# A minibinder against a Vibrionaceae DUF6933 protein

The starting design was a 73-residue minibinder that met its target, a DUF6933 domain-containing protein from Vibrionaceae, with both strands and a helix.

Target: MYQLRCTKKVQDAFGLKPSDLAEAQDENFVIGNWYVNLFTVERRKCLVFMEEQTLMSFVLIGLRKEHIKDIGVIFKKGVLQLLELEGFPDDIIAAFERAPEKVLFTKTESRKLLGNMTDVLNGYEHYIYCDGGLQNCDLSDVTLRVNRTPQRNLGWDYPIDALNKLLGSAT

Starting binder: EDVVLWSRRFGRTTVVWYFANDDTFLVEVESRDEDELLVVTFTIPLSAPYSEFRAVRREAEALAREFERRRRR

In silico complex, binder last:
């Protein structure tokens, strides 16, 4: 089951009450735990999703409170699209498609990862702005560039390199 | 009001993948020039497998490349 570790901003934006939050679980599901934060571009609320181990990320633009009931489906399509964008084999993508769409909402637990997510978020804002805003940018290109940004918490490796190590080229 | 999951740009043509409020996904190909607007939309059910999304996206991208090819003279 996917776990979405939501910042207070995300909890407030989606109306998540304390009773809607589960305790964080140790999960053996590969790339199952994601940090989620809110930011705004051109008056549209956006979510950044950052995977806890690899720091791989993607964004969703224009999410509103009404989308919370479908966030599991939307998020999962985002993950599958990210894997295809990065060129992962069809059998790996199919394996992740078989994962449940139900998500658990949890609190964030790591100040280090929160700080890292802020840096990743700023990267998305920067590239979207430089590419001429939401109307003119190529979100696939922006996402590729963010996931090829050296991360201190990965020993200055790229998130995509960490993901390739985690999933392996033959698995 | 739509949620953008993904976009790709081919010159002046964009392919955008949306989640719409009516529990559907849309893939939209929009080609804009100064006085010309061409829009093609593909609708995908919420429950569709990812392979259907991929097939539709690839069709949309092929259409976007065709629009750009015809635009060049």
């Amino acid at each position: 089951m996917y776990q979405l570790r939501c910042t207070k901003k995300v909890q407030d934006a989606f109306g998540l009450k304390p009773s809607d939050l589960a305790e964080a679980q140790d999960e053996n599901f590969v790339i199952g735990n994601w940090y989620v934060n809110l930011f705004t571009v051109e008056r549209r609320k956006c979510l950044v999703f950052m995977e806890e181990q690899t720091l791989m990320s993607f964004v969703l633009i224009g999410l509103r409170k009404e989308h919370i009931k479908d966030i599991g489906v939307i998020f999962k399509k985002g993950v599958l699209q990210l894997l295809e964008l990065e060129g992962f084999p069809d059998d790996i993508i199919a394996a992740f498609e078989r994962a449940p769409e139900k998500v658990l909402f949890t609190k964030t637990e790591s100040r280090k990862l929160l700080g890292n997510m802020t840096d990743v978020l700023n990267g998305y804002e920067h590239y979207i702005y430089c590419d001429g805003g939401l109307q003119n940018c190529d979100l696939s290109d922006v996402t590729l560039r963010v996931n090829r940004t050296p991360q201190r918490n990965l020993g200055w490796d790229y998130p995509i390199d960490a993901l390739n190590k985690l999933l392996g080229s033959a698995t | 009001e739509d949620v953008v999951l993904w976009s790709r740009r081919f010159g002046r043509t964009t392919v955008v993948w949306y989640f719409a409020n009516d529990d559907t996904f849309l893939v939209e190909v929009e080609s804009r020039d100064e006085d010309e607007l061409l829009v093609v939309t593909f609708t995908i059910p919420l429950s569709a497998p990812y392979s259907e999304f991929r097939a539709v996206r690839r069709e949309a991208e092929a259409l976007a490349r065709e629009f750009e090819r015809r635009r060049r003279r």

The binder's first strand made backbone hydrogen bonds with target Ile61, Leu139 and Ser140. Aromatic side chains lay along the target's helical surface from His67 to Gln81, and arginines on the binder's helix formed salt bridges with target Glu84 and Asp90.

All structures here were computed rather than measured, so every effect on binding is a prediction. Each candidate was made from the running best and compared with it.

## Tyrosine in place of Asn21, phenylalanine in place of Leu46

Binder Asn21 had no steady target contact, while Leu46, in a loop, rested on target Val73. The candidate scored below the running best. Tyr21 also made no lasting contact, and Phe46 reached target Asp70 as well as Val73. The ring may have been too bulky, but either substitution could have been responsible.

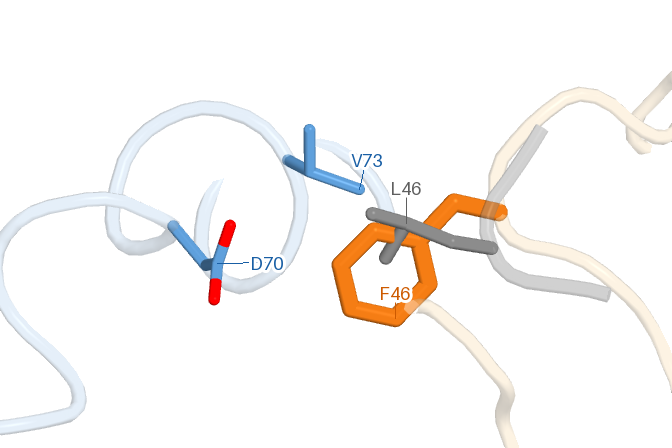
Phenylalanine (orange) in place of Leu46 (gray), with target Asp70 and Val73 (blue). The close-ups each come from a single predicted structure, whose polar contacts are dashed; some don't hold up in repeat predictions, and the text doesn't count them.

## Tyrosine in place of Phe53

Phe53, on the binder's helix, lay against target Lys77. Tyrosine scored level with it and was not kept. The ring still met Lys77, and the added hydroxyl apparently contributed little.

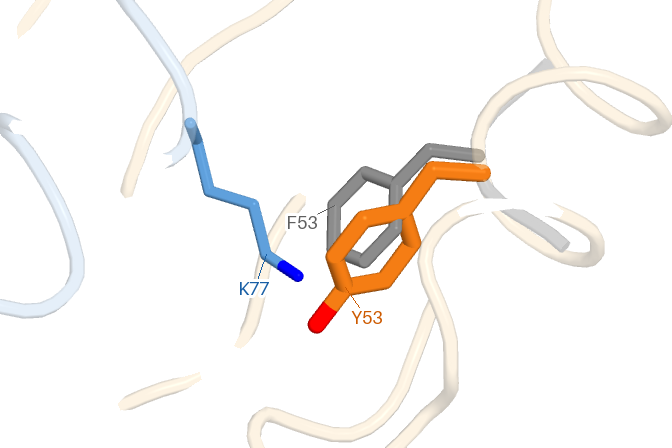
Tyrosine in place of Phe53, beside target Lys77.

## Isoleucine in place of Arg57

Binder Arg57, further along the helix, formed a salt bridge with target Glu84. The score was about the same, and arginine stayed. Ile57 only grazed target Gln81, and both the bridge and binder Tyr50's hydrogen bond to Glu84 disappeared. Binder Arg54 and Arg58 also paired with Glu84, perhaps making a third arginine dispensable.

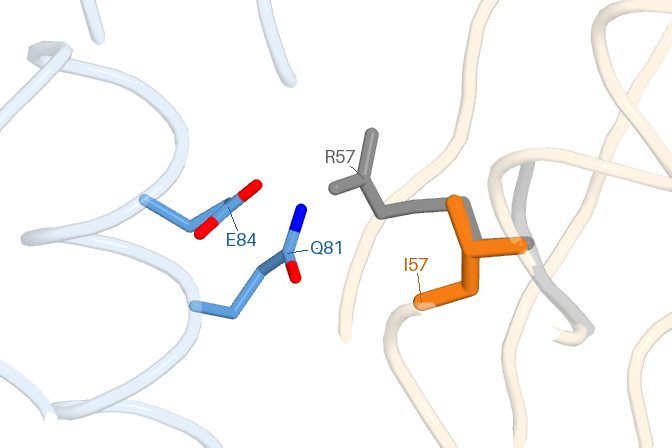
Isoleucine in place of Arg57, with target Gln81 and Glu84.

## Alanine in place of Leu46

This substitution shortened the binder side chain resting on target Val73. It scored above the running best and was carried forward. Ala46 just brushed target Val73 and Lys77, while binder Leu5 gained contact with Lys77. A small residue may have let the surfaces settle together, which would also fit the poorer result with Phe46.

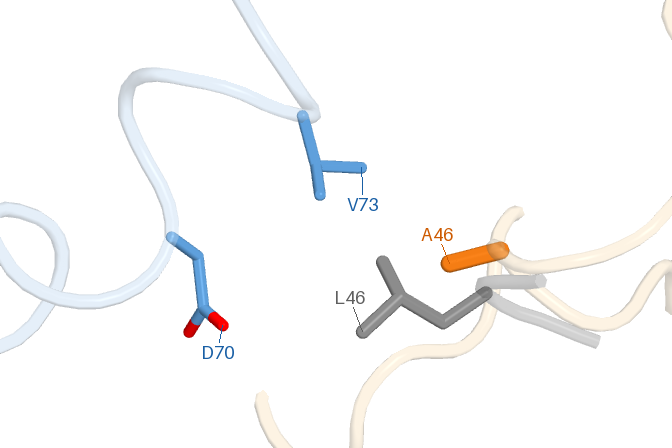
Alanine in place of Leu46, near target Asp70 and Val73.

## Isoleucine in place of Phe19

Phe19, on the binder's second strand, covered target His67, Asp70 and Ile74. This candidate fell far below the running best. Ile19 reached only Ile74, and binder Leu5 and Phe25 lost contact with target Lys77 and Val73, respectively. The broad ring probably filled a space that a shorter, branched side chain could not, supporting nearby packing too.

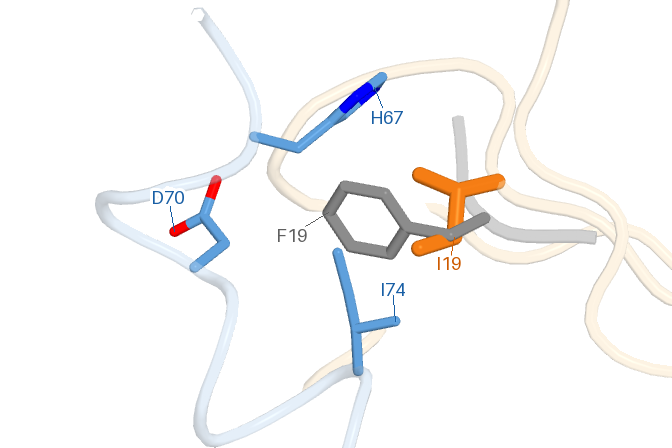
Isoleucine in place of Phe19, with target His67, Asp70 and Ile74.

## Histidine in place of Arg8, isoleucine in place of Arg9

On the binder's first strand, Arg8 skimmed target Asp138 and Ser140, while Arg9 touched and hydrogen-bonded to Asn136 and Asp138. The pair scored on a par with the running best and was set aside. His8 hydrogen-bonded to Asp138. Ile9 lost the Asn136 bond but lay against target Cys137 and Asp138, keeping its backbone bond to the latter. Gains and losses may have cancelled.

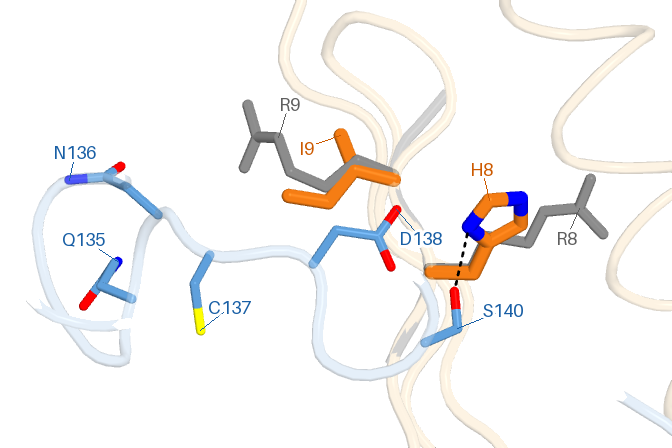
Histidine in place of Arg8 and isoleucine in place of Arg9, along target Gln135 to Asp138 and Ser140.

## Tryptophan in place of Tyr50

Tyr50, on the binder's helix, touched target Leu80, Gln81, Glu84, Ile93 and Glu97. Tryptophan scored above it, giving a new running best. Trp50 preserved the hydrogen bond to Glu84 and the backbone bond to Glu97, and traded packing against Glu84 for contact with target Lys77. The larger ring likely covered this partly hydrophobic patch better while still supplying a hydrogen-bond donor.

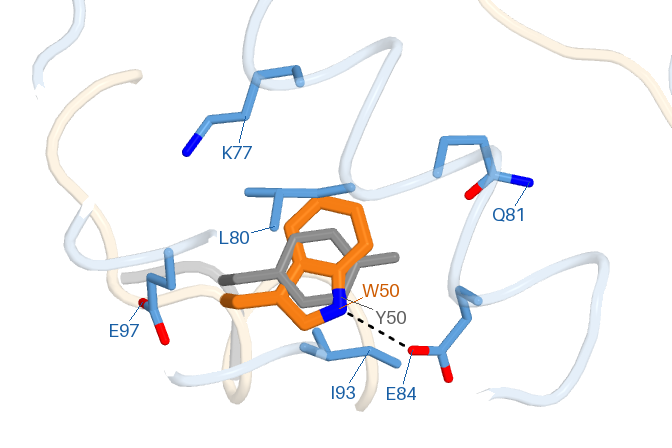
Tryptophan in place of Tyr50, among target Lys77, Leu80, Gln81, Glu84, Ile93 and Glu97.

## Proline in place of Phe19, alanine in place of Pro49

Binder Phe19 spanned target His67, Asp70 and Ile74, whereas Pro49, in a loop, scarcely reached target Glu97. The result was a score far below the running best. Pro19 lost Asp70, binder Val4 and Leu5 lost packing against target Ile61 and Ile74, and Ala49 remained marginal. Proline removes the aromatic ring and tends to disrupt strands. Given the isoleucine result, position 19 was the likelier cause, although it was not isolated here.

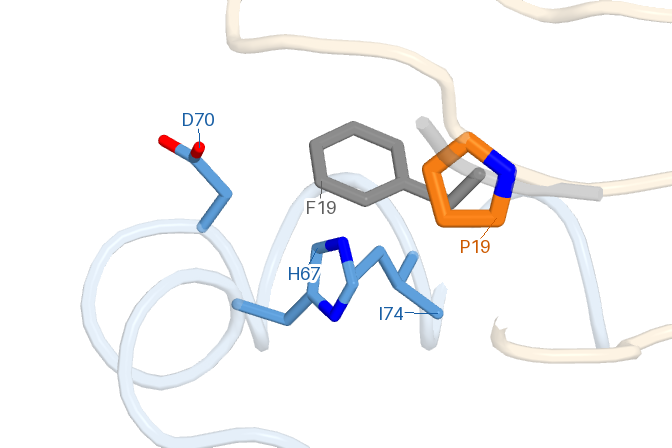
Proline in place of Phe19, with target His67, Asp70 and Ile74.

## Aspartate in place of Trp6, phenylalanine in place of Trp17

Both binder tryptophans sat on strands and touched target Gln81, and Trp6 also met target Ser140. Together the substitutions scored above the running best, and both were kept. Asp6 hydrogen-bonded to Gln81 and to the side chain and backbone of Ser140, while Phe17 only grazed Gln81. The backbone of binder Ala46 gained a bond to target Lys77. A compact acceptor plausibly suited these polar partners, but reduced bulk at position 17 may also have helped.

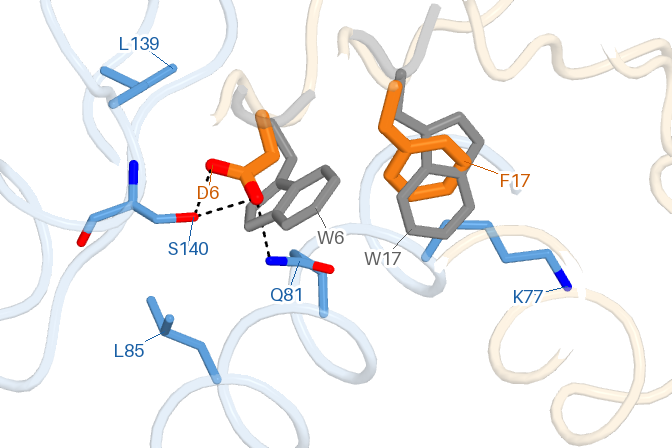
Aspartate in place of Trp6 and phenylalanine in place of Trp17, near target Lys77, Gln81 and Ser140.

## Leucine in place of Phe25

Phe25, on the binder's third strand, lay across target Val73 and Lys77. With leucine, the design scored below the running best. Leu25 retained only Lys77, and binder Asp6 lost its hydrogen bond to target Gln81. The ring's reach seemed necessary to cover the hydrophobic Val73.

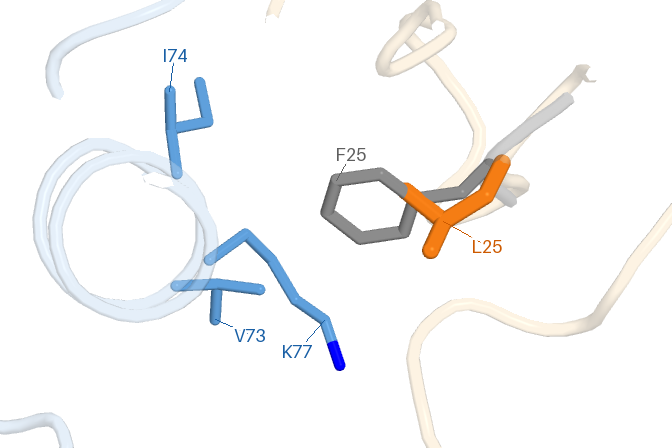
Leucine in place of Phe25, with target Val73, Ile74 and Lys77.

## Aspartate in place of Glu1, leucine in place of Val4

The backbone of binder Glu1 hydrogen-bonded to target His67, and Val4 paired with and leaned on target Ile61. This candidate roughly matched the running best and was not adopted. Asp1 formed a salt bridge with target Arg64, and Leu4 added contact with target Leu139. These additions, at the binder's tip and strand edge, were perhaps too peripheral to matter.

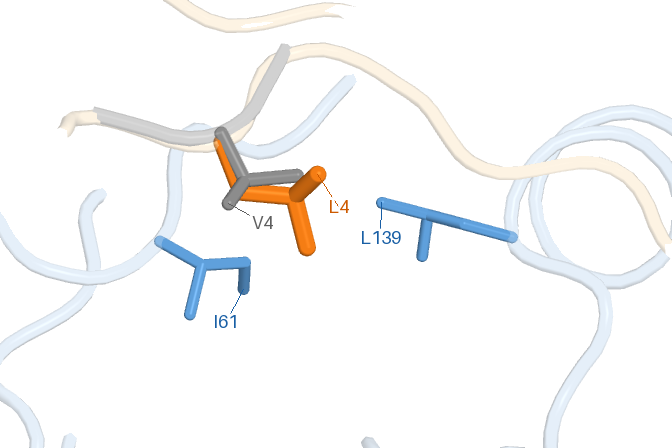
Leucine in place of Val4, with target Ile61 and Leu139.

## Aspartate in place of Glu1

Here only the binder's first residue, bonded to target His67, was changed. The score held about level, so glutamate remained. Asp1 now brushed target Arg44 and made no bridge to Arg64, suggesting a mobile terminus without a fixed partner.

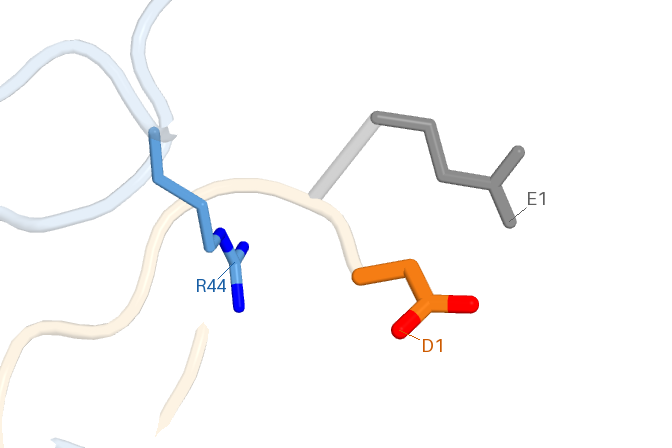
Aspartate in place of Glu1 near target Arg44, with the old binder laid onto the new pose.

## Lysine in place of Arg8, leucine in place of Glu59

Binder Arg8 rested on target Ser140, while Glu59, on the helix, had no steady target contact. Scoring about even with the running best, the pair was not retained. Lys8 lightly touched target Asp138 and Ser140, and Leu59 found no partner. Neither position appeared to carry much of the interface.

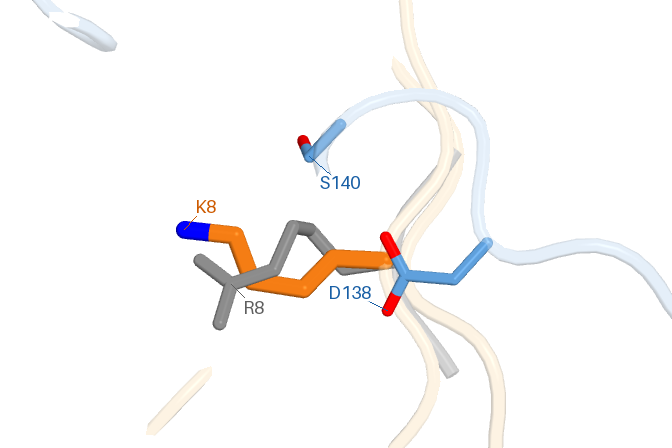
Lysine in place of Arg8, near target Asp138 and Ser140.

## Leucine in place of Val4

Binder Val4, lying against target Ile61, was now substituted alone. The candidate scored level, and valine stayed. Leu4 again reached target Leu139 and preserved the backbone bond to Ile61, so either aliphatic side chain seemed adequate.

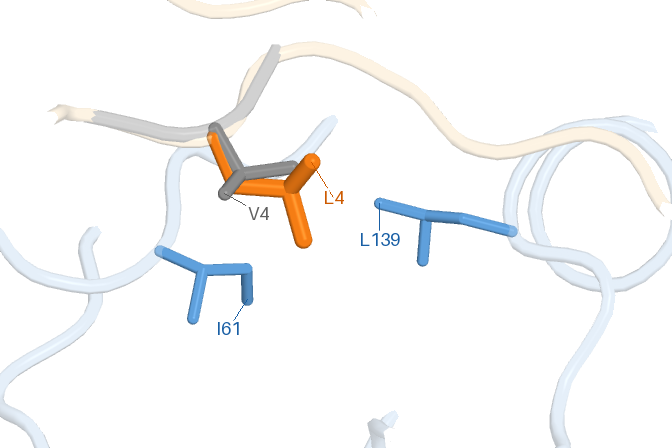
Leucine alone in place of Val4, beside target Ile61 and Leu139.

## Threonine in place of Val56

Val56, on the binder's helix, made no steady target contact. The score was essentially unchanged, and the running best stood. Thr56 was likewise away from the target, which probably explained the small effect.

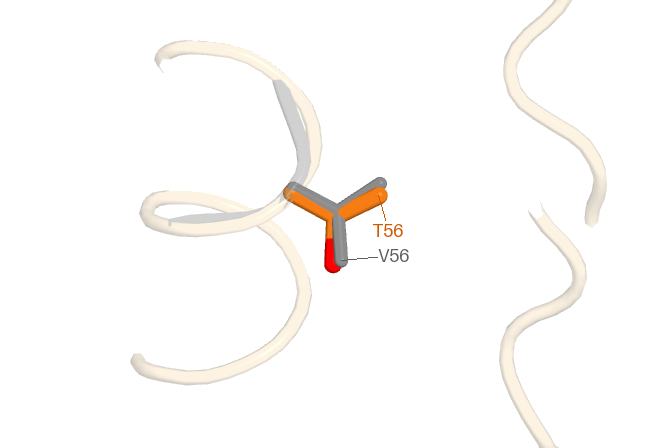
Threonine in place of Val56, with no target residue close enough to draw.

## The final design and what the target wants

The best design carried Asp6, Phe17, Ala46 and Trp50. It scored far above the start, and its interface was predicted with confidence.

Final binder: EDVVLDSRRFGRTTVVFYFANDDTFLVEVESRDEDELLVVTFTIPASAPWSEFRAVRREAEALAREFERRRRR

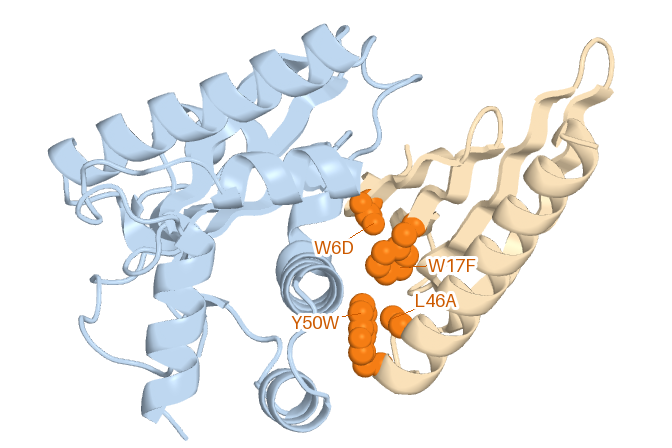
The final complex, with the target pale blue, the binder pale orange and the substituted side chains as orange spheres.

The predictions favored aromatic rings along the target's helical surface: binder Phe19 over target His67, Asp70 and Ile74, Phe25 over Val73 and Lys77, and Trp50 over Leu80 and Ile93, with a hydrogen bond to Glu84. They favored a small side chain at binder position 46 and, as a pair, Asp6 facing target Gln81 and Ser140 with Phe17 nearby.

The first strand's backbone bonds to target Ile61, Leu139 and Ser140 persisted, as did the salt bridges from binder Arg54 and Arg58 to target Glu84, though their necessity was untested. Binder positions 1, 4, 8, 9, 53, 56, 57 and 59 tolerated the substitutions tried. The predictions argued against giving up the ring at position 19 above all, then the ring at 25, and, less certainly, against adding bulk at 46.